A binder for this site on a NUDIX domain protein from Pyrodictium faces a mixed chemical problem. It must cover aromatic and aliphatic side chains spread over loops, strands and a helix, while accommodating the polar and charged groups among them. All structures and outcomes described here are computed, and none is measured.

Target sequence: MTPREAAECLSRAALQTGGSGYAAAVNLVLVYRPWPGLVVVERPARLHDPWGGDTVLPGGRLKPGEDPVTAALRETTEEACIPLDCLEPVGVIGAVEPRNAPWLRVAVVASLLRSSHCLERLHDCRGPETAWAGILGLPCRLETTPQMHPRRGVVVEGYRDWYGTLVWGMTLRAIRLLHTRLEQCGLCSTRE

Starting design, a two-helix minibinder of 63 residues: MEEIIKDLKEAIKDFLRDVIEIAEEAGGMSWEEVDEKLKEARRKFIKKEIKVGIKLEEVEKRQ

The two are predicted to dock like this:
């Protein structure tokens, strides 16, 4: 799968995606080199926050009057230290909802990078919402299994890349949506 | 291209050595301790991964 093929596929999905009333947005920022991946950020550890240290997609709440694409790009520049002019948004390819707040729709935005140089600052990125920024390995076939969460002492349905990075919950559902869209275009077929 | 592949192989080897060391010590560690050591190994690797990605892009542009 090439960046152009992915862009065409996801653009079709974005044109077919209706809806409004998004409370937040997350951004699927696709990396192709040396192999497929997604830009992710680690939440800072916070006192009394059992979700601290989780790996998530860049994203956040919409400001009043802000469209979800603008929000996803803004949050990405703030949280992953990727210059705004490096991001080529494809659009909103779907929505996910937190299980504990299913009325809060989160727009799933997809974006391409203009250049691999746009990632030069990723490893040094730190901030109030970012303990660490990195890349989640993204196989063509997404396999999820029961995973022990290192901080919660509970088993979650998760994806763990070959580096050992765990995603679960709403983040995982957003990544599943990406795979569903790519599969609908005949990309990343399970038979290949 | 030969140099780029060599750099990637060395980076992968370094990461795998870190993972093997973690696995050898895992019997004395909590899940959280294993996770933190894996994150540390990943952080060292990601710098090299990004550099390799940039070099691959440059080669592709010449084609």
């Amino acid at each position: 799968m090439t960046p152009r093929e992915a862009a065409e596929c996801l653009s079709r999905a974005a044109l077919q995606t209706g809806g409004s009333g998004y409370a937040a947005a997350v951004n699927l920022v696709l990396v192709y080199r040396p192999w497929p991946g997604l830009v992710v950020v680690e939440r800072p550890a916070r006192l009394h926050d059992p979700w601290g240290g989780d790996t998530v997609l860049p994203g956040g709440r919409l400001k009043p009057g802000e469209d979800p694409v603008t929000a996803a790009l803004r949050e990405t520049t703030e949280e992953a230290c990727i210059p705004l002019d490096c991001l080529e948004p494809v659009g909103v390819i779907g929505a996910v909802e937190p299980r504990n707040a299913p009325w809060l729709r989160v727009a799933v935005v997809a974006s391409l990078l203009r250049s691999s140089h746009c990632l030069e600052r990723l490893h040094d990125c730190r901030g109030p919402e970012t303990a660490w920024a990195g890349i989640l390995g993204l196989p063509c076939r997404l396999e999820t299994t029961p995973q022990m969460h290192p901080r919660r002492g509970v088993v979650v349905e998760g994806y763990r890349d070959w580096y050992g990075t765990l995603v679960w919950g709403m983040t995982l559902r957003a990544i599943r949506l990406l795979h569903t869209r790519l599969e609908q275009c005949g990309l990343c077929s399970t038979r290949e | 291209m030969e140099e780029i592949i060599k750099d990637l192989k060395e980076a992968i080897k370094d990461f795998l050595r870190d993972v093997i060391e973690i696995a050898e010590e895992a019997g004395g560690m909590s899940w959280e301790e294993v996770d933190e050591k894996l994150k540390e190994a990943r952080r060292k690797f990601i710098k090299k991964e990004i550099k390799v990605g940039i070099k691959l892009e440059e080669v592709e542009k010449r084609q």

Each candidate is compared with the baseline, the best design so far. Residues belong to the binder unless identified as the target's.

## Candidate 1

F15D replaces a first-helix ring that rests on target W162 and Y163. One would expect this variant to bind more weakly than the baseline. The aspartate only grazes target Y163, probably giving up aromatic packing while placing a charge in nonpolar surroundings.

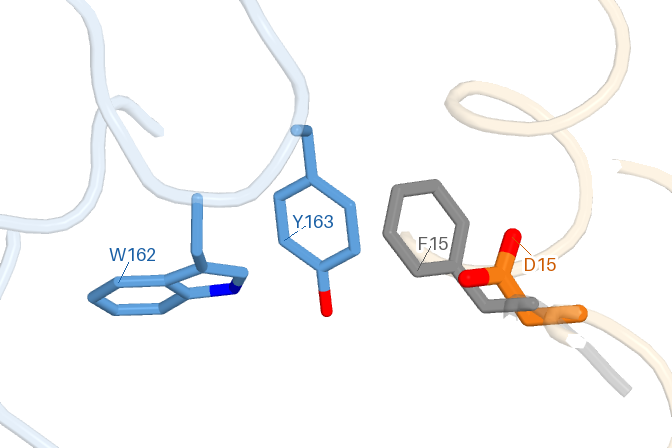
F15D beside target W162 and Y163, with the old side chain gray, the new one orange and target residues blue. Here and below, any dashes link polar atoms that lie close in one sampled model; the text counts only contacts that most of the models share.

## Candidate 2

E49M replaces a second-helix glutamate that touches target P34 and hydrogen-bonds to target W35 and Y163. This form is predicted to grip about as tightly, and the baseline stands. Methionine lies against target P34 and W35 without those hydrogen bonds, suggesting that they bring little net benefit.

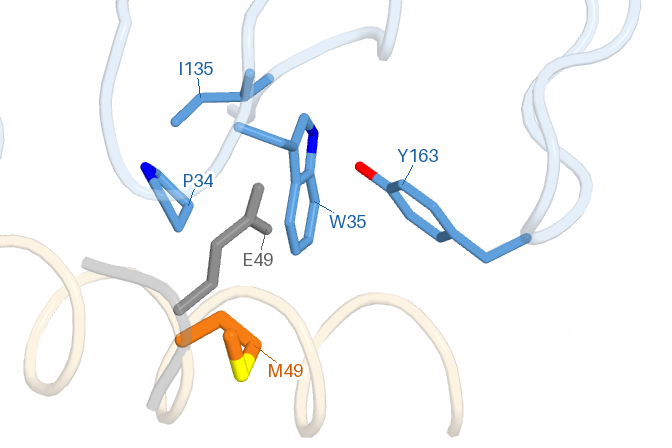
E49M beside target P34, W35 and Y163.

## Candidate 3

E32M/L56M/E57Q alters the second helix, where E32 touches target R151, L56 touches target P34, and E57 hydrogen-bonds to target S116. With these replacements, binding would probably be compromised. M56 keeps its contact and Q57 still forms hydrogen bonds, but M32 largely withdraws from target R151. Losing two acids near target arginines may be the cost.

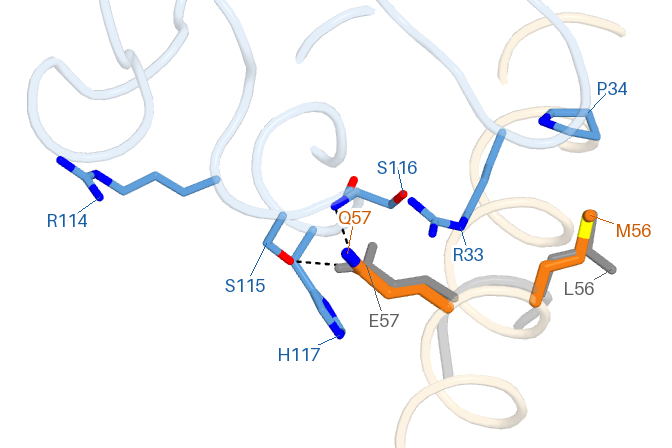
L56M/E57Q near target R33, P34, S115 and S116.

## Candidate 4

E58H changes a glutamate that only brushes target H117. Predicted affinity is reduced. The histidine finds no lasting partner, and R42 shifts its hydrogen bonding from target I135 to target G164 and T165. These contacts do not clearly explain the loss.

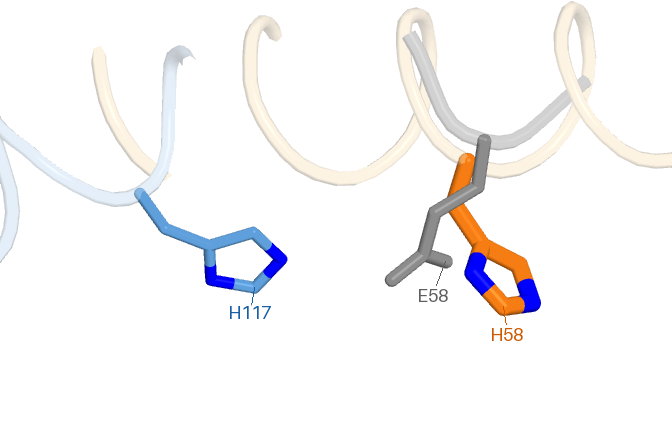
E58H near target H117.

## Candidate 5

In I12E/E36D/E57R, the original I12 grazes target W35, E36 has no lasting contact, and E57 bonds to the side chain and backbone of target S116. The combination is predicted to destabilize the complex severely. No reliable binding geometry emerges. Reversing the charge at position 57, near target R33, is one plausible cause.

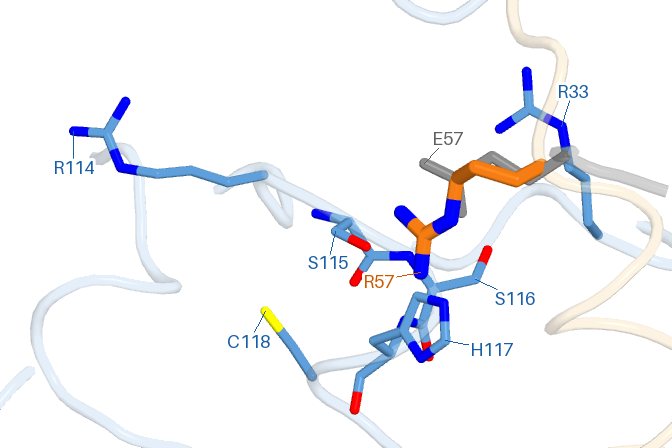
E57R, overlaid on the earlier design's pose, near target R33, S115 and S116.

## Candidate 6

D35E/E57K lengthens an acid resting on target P150 and reverses the charge of the glutamate at target S115 and S116. The pair makes predicted binding much weaker. The binder again cannot be placed with confidence. A positive residue at position 57 is the feature shared with candidate 5, although neither isolates it.

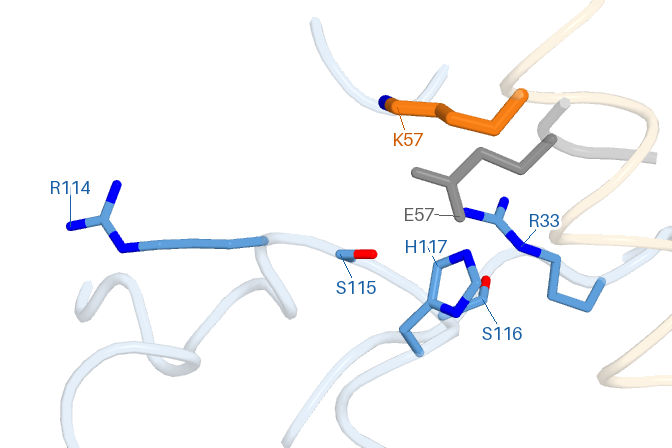
E57K near target R33, S115 and S116.

## Candidate 7

E49G removes the side chain that touches target P34 and bonds to target W35 and Y163. One would expect tighter binding, and this variant becomes the baseline. Glycine only skims target P34 and W35, while R42 moves onto target G164 and T165. Removing bulk may let the helix settle better, outweighing glycine's usual cost to helix stability.

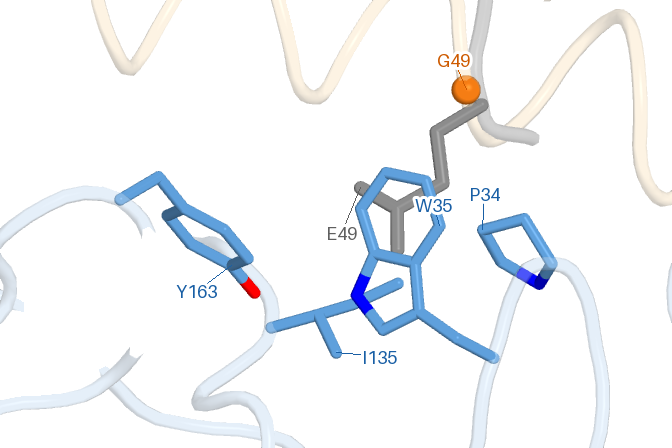
E49G beside target P34, W35 and Y163.

## Candidate 8

In R43H/V52I/L56M, the original R43 forms a salt bridge with target E42 and lies on target W132, V52 has no regular partner, and L56 now touches target R33. This form is predicted to grip more tightly and is carried forward. H43 hydrogen-bonds to target E42 and retains the tryptophan contact, M56 spans target R33 and P34, and I52 remains unengaged. A better fit at position 43 or 56 could account for the gain.

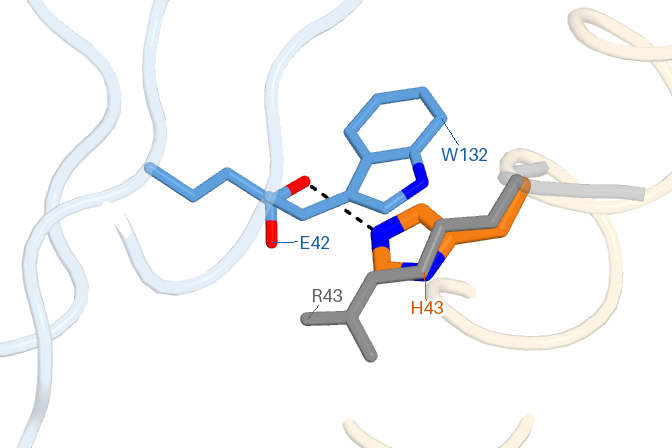
R43H beside target E42 and W132.

## Candidate 9

R42M/G53P replaces an arginine lying along target Y163, G164 and T165, and a glycine close to target R33, P34 and S116. Binding would probably be severely compromised. The model yields no trustworthy complex. Proline may distort the second helix, and methionine lacks arginine's polar tip, so either could be responsible.

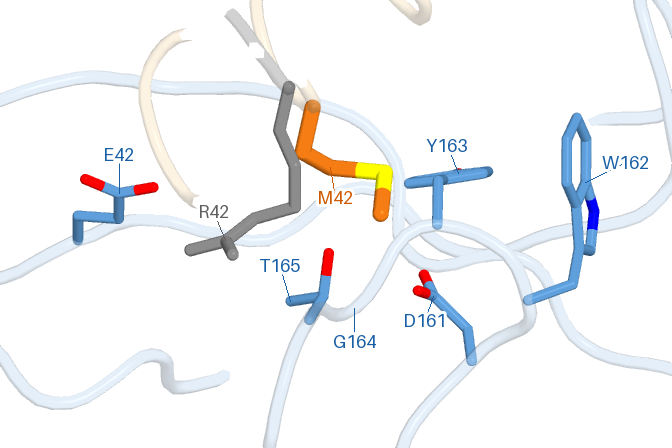
R42M, overlaid on the earlier design's pose, near target Y163, G164 and T165.

## Candidate 10

In L16F/D35E/E58D, the original L16 makes no lasting contact, D35 touches target P150 and pairs with target R151, and E58 now hydrogen-bonds to target H117. Predicted affinity improves, and all three replacements are kept. F16 reaches target W162, D58 adds packing to its hydrogen bond, and E35 stays on target P150 without the salt bridge. The new aromatic contact is a plausible contributor, though not tested alone.

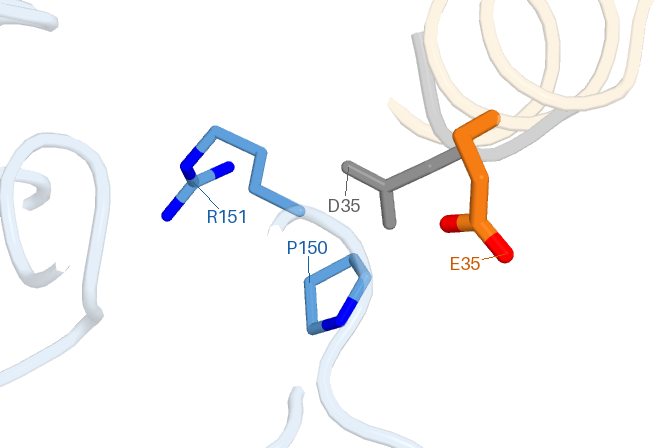
D35E beside target P150 and R151.

## Candidate 11

E60K replaces the glutamate that forms a salt bridge with target R33. In the model, this destabilizes the complex. The lysine sits close to the same arginine, so attraction probably gives way to repulsion. F16 also loses contact with target W162.

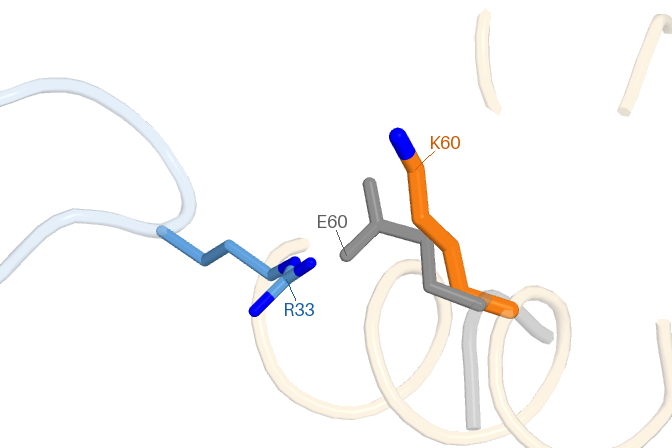
E60K beside target R33.

## Candidate 12

A23E/L38K introduces a charge into each helix, at positions with no persistent target contact. The pair makes predicted binding stronger and joins the baseline. Neither new side chain engages the target, so the contacts do not explain the gain.

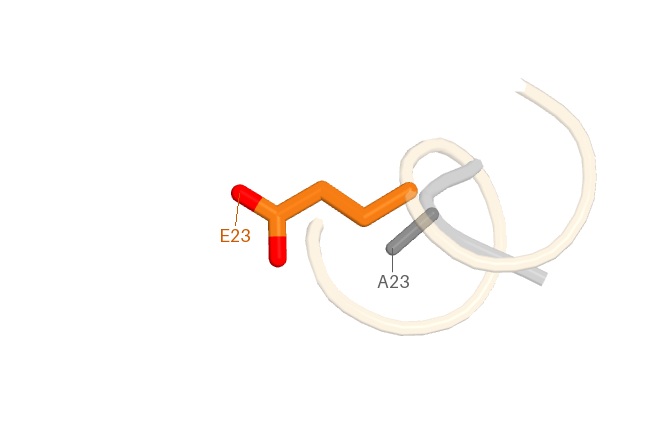
A23E, with no target residue close enough to be drawn.

## Candidate 13

In H43M/I50W/D58L, the original H43 and D58 hydrogen-bond to target E42 and H117 respectively, while I50 sits among target L119, L122 and I135. One would expect this variant to bind far more weakly. Both hydrogen bonds disappear, and W50 lies against target S116, L119 and E120. The tryptophan may be too large for the isoleucine's niche, but the polar losses could matter as much.

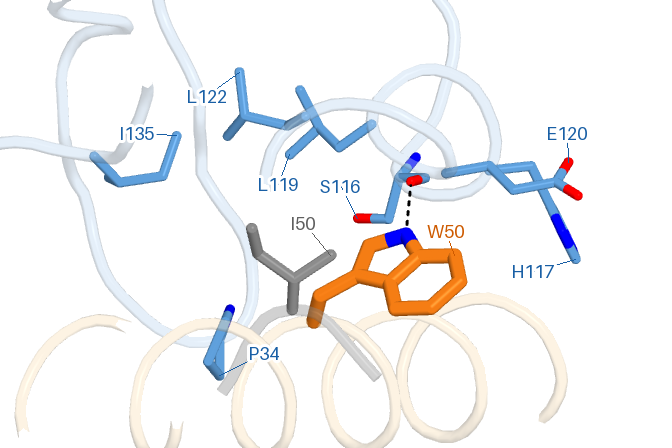
I50W among target S116, L119, E120, L122 and I135.

## Candidate 14

F15L/E57K changes the ring on target Y163 and the glutamate bonded to target S115 and S116. This form is predicted to grip much less tightly. L15 still touches the tyrosine, whereas K57 loses the serine bonds and approaches target R33. Lost hydrogen bonds and charge repulsion would fit the earlier candidates with a basic residue here.

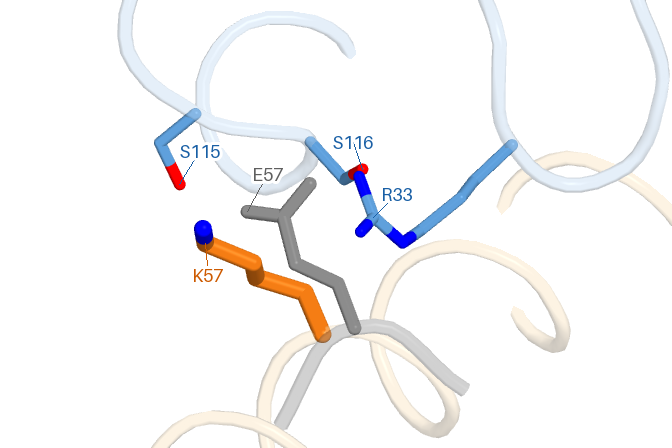
E57K near target R33, S115 and S116.

## Candidate 15

H43L/G53F replaces the histidine on target E42 and W132, and the glycine skirting target R33, P34 and S116. Binding would probably be greatly impaired. L43 keeps only the tryptophan contact, and F53 presses on target R33 and P34. The missing hydrogen bond, crowding by the new ring, or both may be responsible.

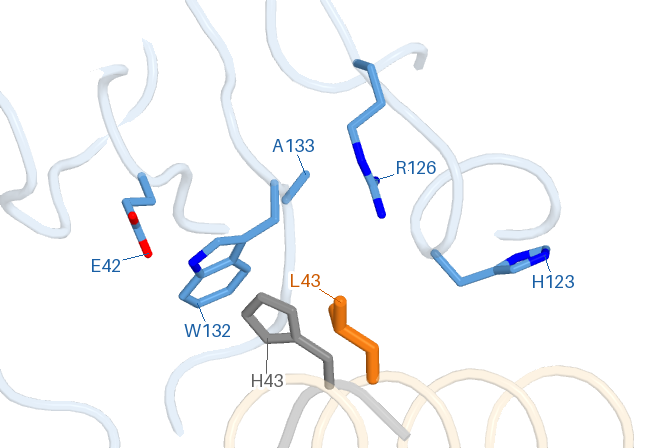
H43L beside target E42 and W132.

## Candidate 16

G49L restores a side chain where glycine scarcely meets target P34 and W35. Predicted affinity falls. Leucine contacts target P34, W35 and Y163, yet the added packing does not pay. Since glutamate and methionine also fare less well than glycine, this position seems to favor minimal bulk.

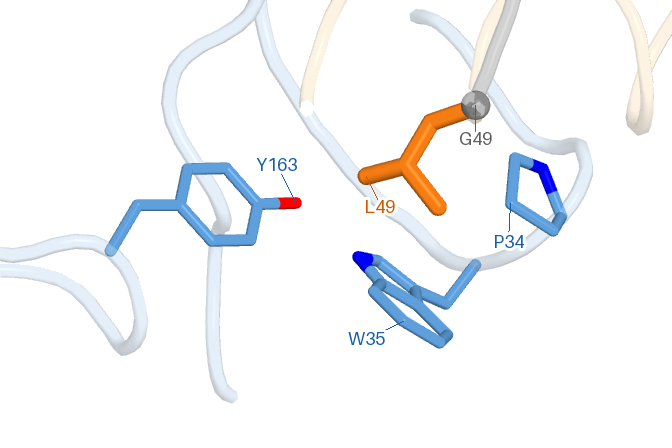
G49L beside target P34, W35 and Y163.

## Candidate 17

F16L/W31D/H43R alters F16 on target W162, W31 on target M148 and P150, and H43 on target E42 and W132. The combination is computed to destabilize the complex. R43 regains its salt bridge, but neither L16 nor D31 holds a target contact. The loss of aromatic packing at both sites is a likely contributor.

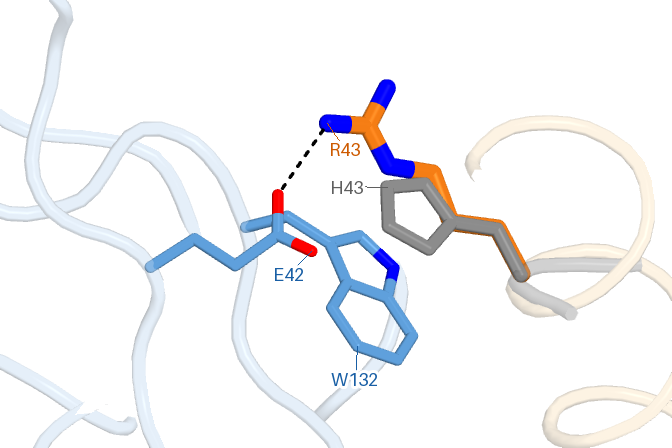
H43R beside target E42 and W132.

## Candidate 18

W31F shrinks the ring resting on target M148 and P150. It makes predicted binding little different, and the baseline is retained. Phenylalanine touches the same residues, suggesting that a smaller aromatic group suffices.

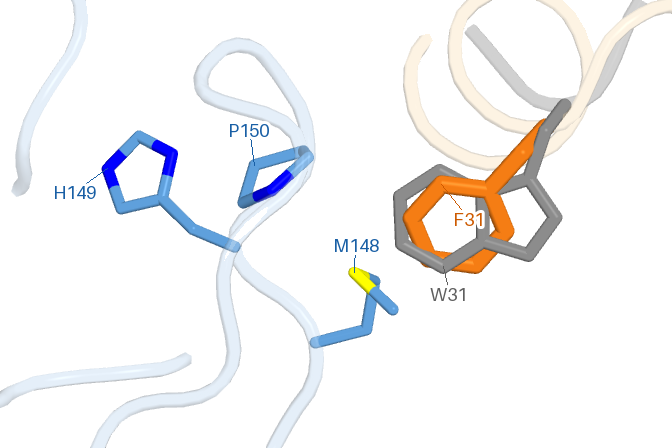
W31F beside target M148, H149 and P150.

## The resulting design

The best design is candidate 12, which carries L16F/A23E/D35E/L38K/R43H/E49G/V52I/L56M/E58D. It is predicted to bind far better than the starting design, and its interface is modelled with confidence.

Final sequence: MEEIIKDLKEAIKDFFRDVIEIEEEAGGMSWEEVEEKKKEARHKFIKKGIKIGIKMEDVEKRQ

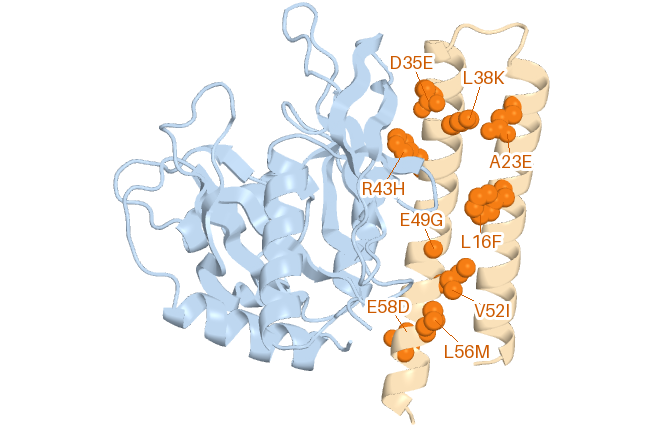
The whole final complex, with the target pale blue, the binder pale orange and side chains that differ from the start as orange spheres.

## What the target favors

The predictions favor nonpolar cover for target W35, W162 and Y163, supplied by L8, I12, F15, F16 and F45, and either tryptophan or phenylalanine at position 31 against target M148 and P150. Along the second helix, aliphatic I46, I50 and I54 cover a strip running from target W132 and I135 to target L119 and H117, while R42 lies along target Y163 to T165.

Among polar contacts, the favored designs offer target E42 a hydrogen-bond donor such as histidine at position 43. They also place acids at positions 57, 58 and 60, facing target S115 and S116, target H117, and target R33 respectively. Glycine is the best residue tried at position 49 and is retained at 53.

The predictions argue against aspartate at 15, histidine at 58, positive charge at 57 or 60, and bulk at 49. Nonpolar residues at 42 or 43, tryptophan at 50, and proline or phenylalanine at 53 also appear unfavorable, although this evidence, like that for position 57, comes only from combined replacements.